An antibody Fv against an ABM domain-containing protein

The starting design is an antibody Fv whose heavy chain (HC) and light chain (LC) loops lie across helices, loops and a strand of an ABM domain-containing protein.

Starting design: VH: EVQLVQSGAEVKKPGESLKISCKGSGYTFTDYDIGWVRQMPGKGLEWMGIIYLEKNVIRYSPSFQGQVTISADKSISTAYLQWSSLKASDTAMYYCARVGKGGGAPYALDYWGQGTLVTVSS VL: QSVLTQPPSVSGAPGQRVTISCTGSSSINEYDFIGHWYQQLPGTAPKLLIYGNNKRPSGVPDRFSGSKSGTSASLAITGLQSEDEADYYCQSFDLNRIRPVFGGGTKLTVL

Target: MSATRFEVVATYTTLIGREADVLENLRALAEASRKEPGNLRYEYFQGVEDHSRIVILETYRTSEDFDAHRQTPHFQRIGAETIIPILESRTVSTFESHAD

All structures and outcomes here are computed predictions, with no binding measurements behind them. Numbering is sequential along each chain, and residues without an HC or LC label belong to the target.

In CDR-H2, HC Tyr52 rests on Pro85, HC Lys55 on Thr82 and Ile86, and HC Val57 on Leu15, while CDR-H3 hydrogen-bonds to Gln76, Ala80 and Glu81. LC Tyr31 lies against Phe6 and Phe66, LC Asp32 pairs with Arg70 and Arg90, and LC Leu95 and LC Ile98 both meet Ile84.

The first candidate, HC K55Q, gives a predicted gain. Glutamine keeps the lysine's backbone hydrogen bond to Arg18 and its contact with Ile86, trades Thr82 for Pro85, and adds a hydrogen bond to the Glu81 backbone. A neutral amide may suit this partly nonpolar spot better than a charged amine. This design becomes the current lead.

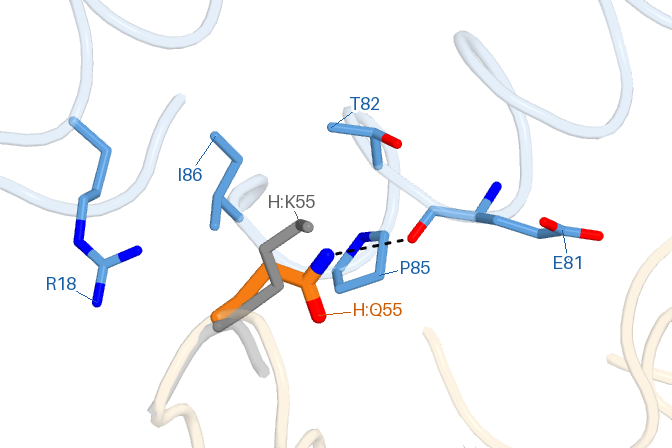
HC K55Q, with the old side chain gray, the new one orange, and target Arg18, Glu81, Thr82, Pro85 and Ile86 blue. Dashes in these pictures mark polar contacts in a single prediction; the description keeps to bonds found in a majority of the models.

LC Y31H leaves the prediction about level and is not kept. Histidine retains Phe6, Phe66 and the backbone hydrogen bond to Arg70. It gives up Ser63 and Thr94 but hydrogen-bonds to Asp67, which may compensate for the smaller ring.

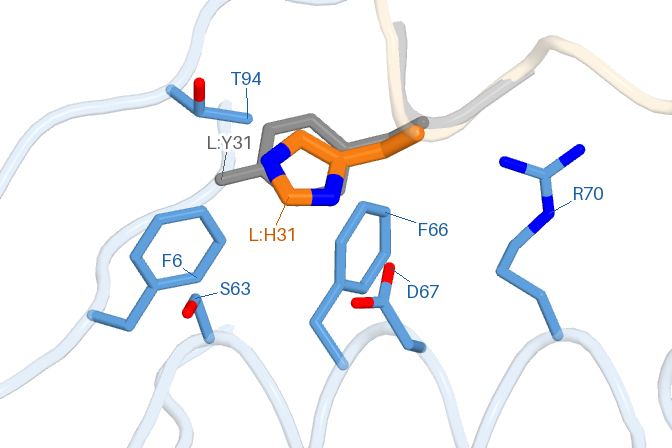
LC Y31H beside target Phe6, Phe66, Asp67 and Arg70.

With LC D32S comes a predicted loss, so the lead stands. Aspartate forms salt bridges to Arg70 and Arg90, whereas serine only grazes them, and LC Asn96 also loses a hydrogen bond to Arg90. The two arginines probably need a negative partner.

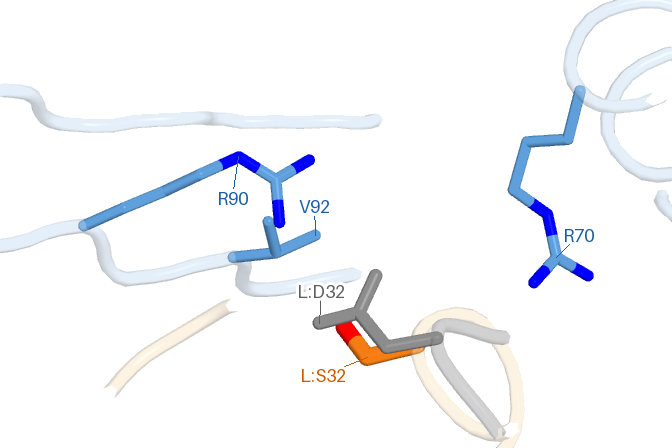
LC D32S with target Arg70, Arg90 and Val92.

LC I98H produces a large predicted loss. Histidine still touches Ile84 and even adds hydrogen bonds to the backbones of Ile84 and Leu87, but the main-chain bond between LC Asn96 and Arg90 disappears. A polar ring replacing an aliphatic side chain may unsettle the loop at a cost the new bonds cannot repay.

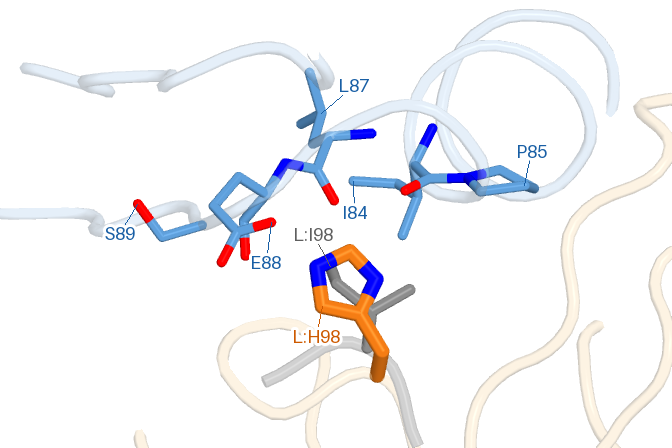
LC I98H near target Ile84, Leu87 and Ser89.

HC V57W also brings a large predicted loss. Valine sits on Leu15, but tryptophan lies against Arg18, Pro85 and Ile86, and HC Gln55 loses both hydrogen bonds and its Pro85 contact. The bulky ring seems to crowd its neighbour.

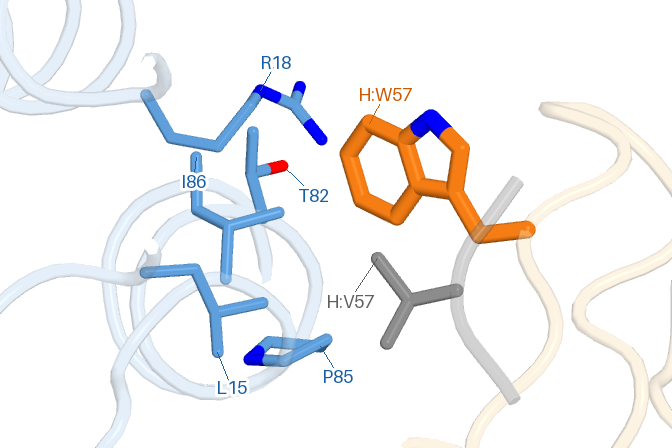
HC V57W among target Leu15, Arg18, Pro85 and Ile86.

For LC N96W, the result is a predicted loss. Asparagine holds Arg90 through packing and two hydrogen bonds, one between backbones. Tryptophan touches only Thr91, and LC Leu95 loses Arg90 too, suggesting that a compact polar residue keeps this loop against the strand.

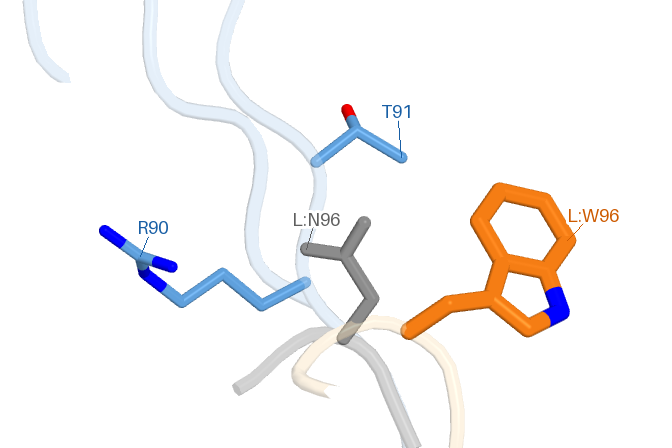
LC N96W next to target Arg90 and Thr91.

A large predicted loss follows HC V57Y. Tyrosine keeps the valine's Leu15 contact, while elsewhere some contacts form and others break, including a hydrogen bond from LC Asn96 to Arg90. These shifts do not readily explain so large a drop, but both aromatic replacements point to a preference for a small side chain. Valine stays.

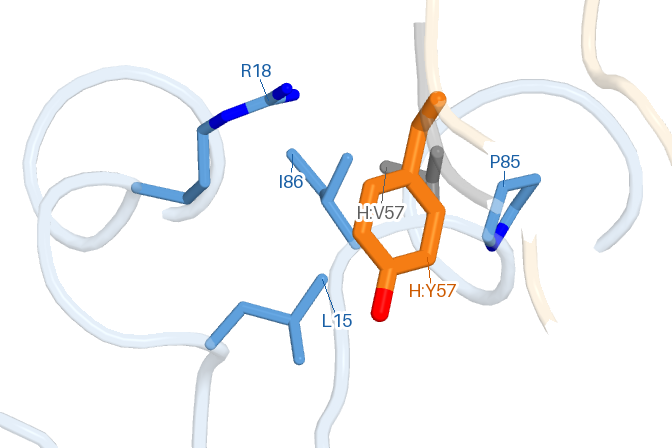
HC V57Y with target Leu15, Arg18, Pro85 and Ile86.

LC L95F yields a predicted gain and joins HC K55Q in the current lead. Like leucine, phenylalanine lies against Ile84 and Arg90. Nearby, LC Phe93 now reaches Ile84 and LC Ile98 reaches Leu87, although packing on Ala80 and Ser63 is lost elsewhere. The larger ring plausibly fills out the hydrophobic cluster around Ile84.

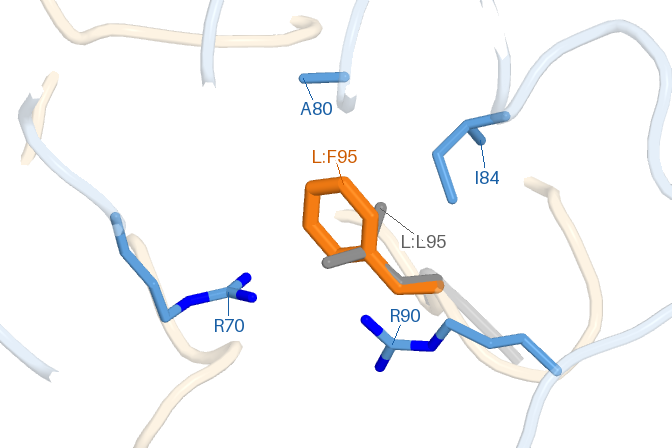
LC L95F amid target Arg70, Ala80, Ile84 and Arg90.

On this new lead, LC Y31H again makes little predicted difference and is left out. Histidine keeps both phenylalanine contacts and bonds to Asp67, while dropping Thr94 and the backbone bond to Arg70. Either ring appears adequate for this aromatic patch.

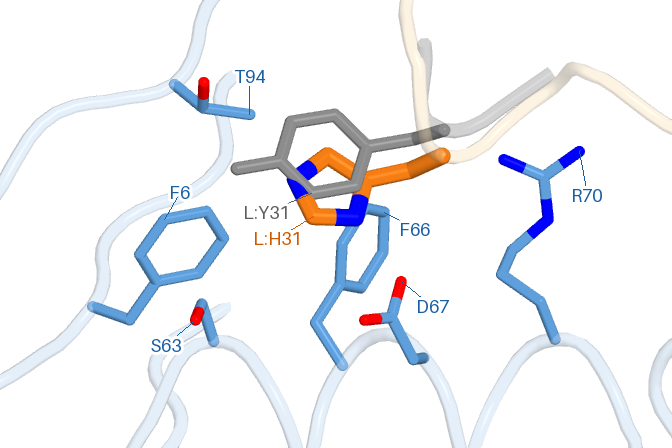
LC Y31H with target Phe6, Phe66, Asp67, Arg70 and Thr94.

Repeating LC D32S gives another predicted loss. Serine hydrogen-bonds to Arg90 this time, but both salt bridges are gone, and Arg70 now sits near the similarly charged LC Lys68. A neutral hydroxyl seems a poor substitute for the carboxylate.

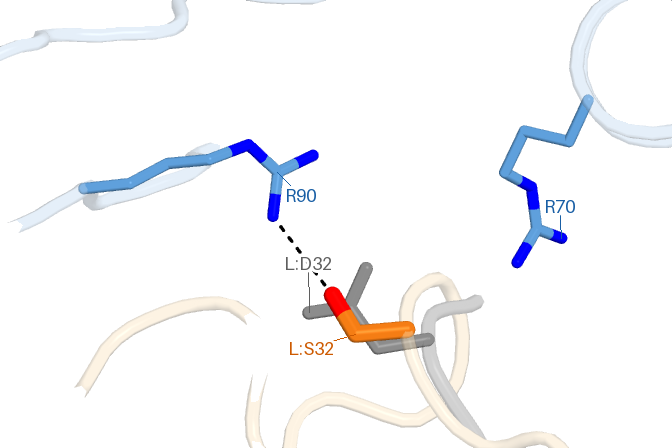
LC D32S facing target Arg70 and Arg90.

The next candidate combines HC Y52W with the reversion LC F95L, and the prediction holds roughly steady. Tryptophan rests on Pro85 as tyrosine does, and leucine keeps Ile84 and Arg90. LC Phe93 leaves Ile84, while HC Pro106 gains Gln76. Tryptophan might offset the removal of a helpful phenylalanine, but it is not tested alone. The lead is unchanged.

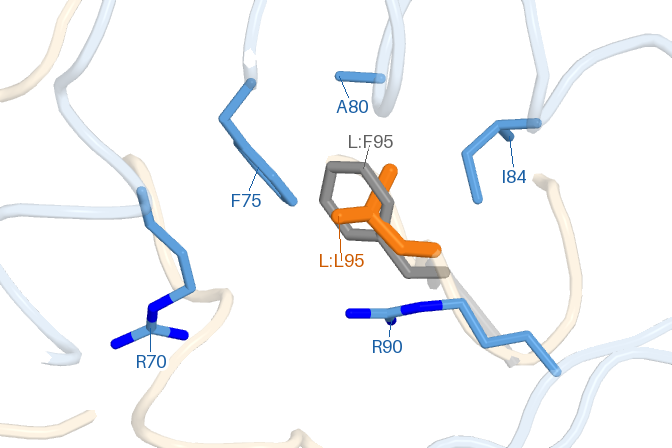
LC F95L near target Phe75, Ala80, Ile84 and Arg90.

HC R59K is about neutral in prediction and is not adopted. Arginine hydrogen-bonds to the backbones of Leu87 and Glu88; lysine keeps the first bond and adds contact with Leu15. Either long, basic donor apparently serves.

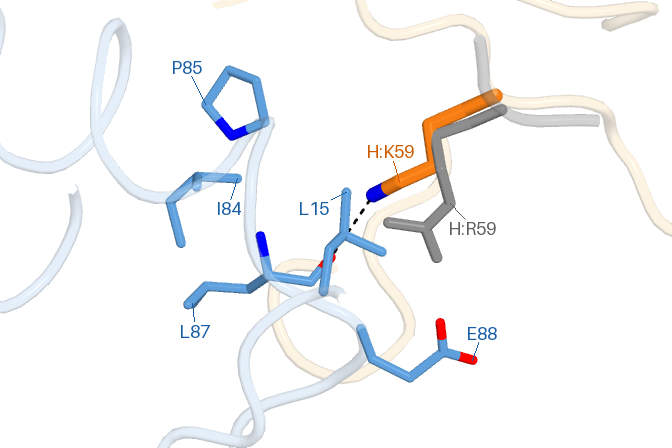
HC R59K alongside target Leu15, Leu87 and Glu88.

Together, LC N29D and LC I98M cause a predicted loss. LC residue 29 only brushes Val92 in either form, and methionine keeps Ile84 and Ser89 but loses Leu87. Both hydrogen bonds from LC Asn96 to Arg90 vanish, as does that from HC Arg59 to Glu88. This echoes LC I98H, though neither mutation can be blamed separately.

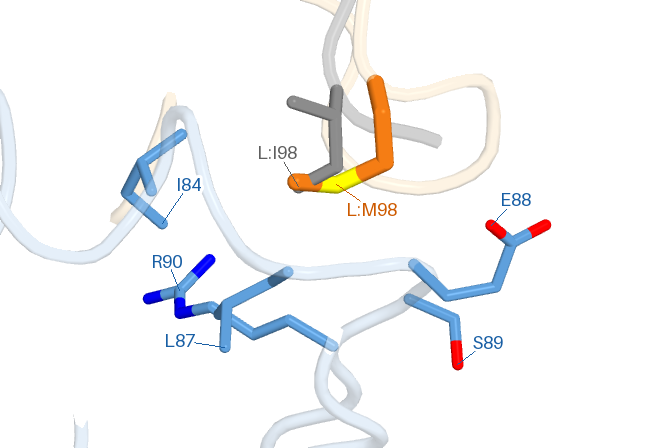
LC I98M with target Ile84, Leu87, Ser89 and Arg90.

Pairing HC Y52F with HC P106D delivers a predicted gain, and both enter the current lead. Phenylalanine preserves the packing on Pro85 without the hydroxyl. Where proline touches Ala80, aspartate lies against Glu81, bringing negative charges together, and HC Gly104 loses its backbone bond to Gln76. The contacts do not explain the gain, and the credit belongs to the pair.

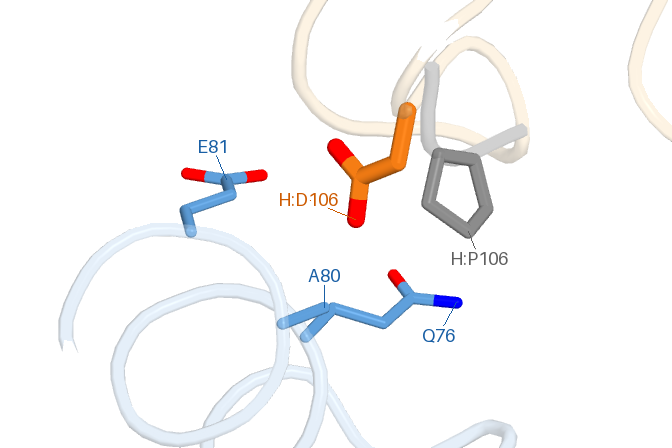
HC P106D beside target Gln76, Ala80 and Glu81.

LC Y31H with LC D32E shows no clear predicted gain or loss, so neither is retained. Histidine again keeps Phe6 and Phe66 and bonds to Asp67. Glutamate preserves both salt bridges and adds packing on Arg70 and Val92. Set beside the serine results, this suggests that charge matters more than length at LC position 32.

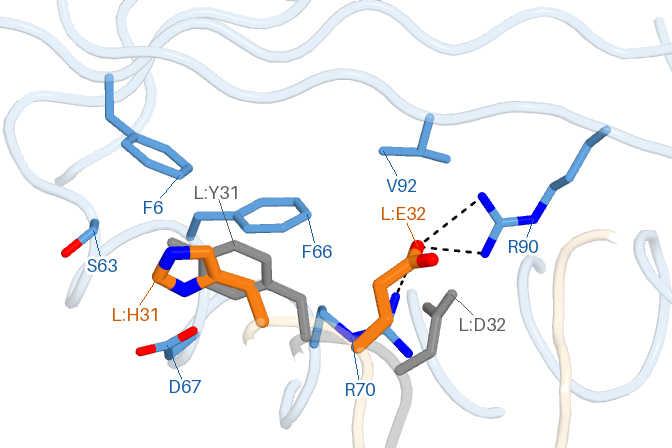
LC Y31H and LC D32E with target Phe6, Phe66, Asp67, Arg70, Arg90 and Val92.

The best design overall carries HC Y52F, HC K55Q, HC P106D and LC L95F. It shows a large predicted gain over the start, and its confidently modelled interface also includes a salt bridge from HC Glu54 to Arg77.

Final design: VH: EVQLVQSGAEVKKPGESLKISCKGSGYTFTDYDIGWVRQMPGKGLEWMGIIFLEQNVIRYSPSFQGQVTISADKSISTAYLQWSSLKASDTAMYYCARVGKGGGADYALDYWGQGTLVTVSS VL: QSVLTQPPSVSGAPGQRVTISCTGSSSINEYDFIGHWYQQLPGTAPKLLIYGNNKRPSGVPDRFSGSKSGTSASLAITGLQSEDEADYYCQSFDFNRIRPVFGGGTKLTVL

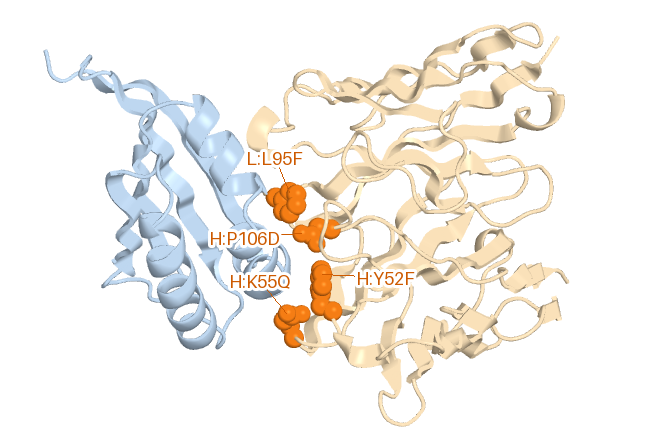
The final complex, with the target pale blue, the binder pale orange and the mutated side chains as orange spheres.

On the light chain, the predictions favor an acid at LC 32 for Arg70 and Arg90, asparagine at LC 96 bonded to Arg90, and hydrophobic cover for Ile84 from LC Phe95 and LC Ile98. Tyrosine or histidine serves at LC 31. On the heavy chain, they favor glutamine at HC 55 and a small valine at HC 57, and accept either arginine or lysine at HC 59. Every ring tried at HC 52 covers Pro85, with phenylalanine supported only together with HC Asp106. They disfavor serine at LC 32, histidine at LC 98 and bulky aromatics at HC 57 or LC 96, even when these make new contacts.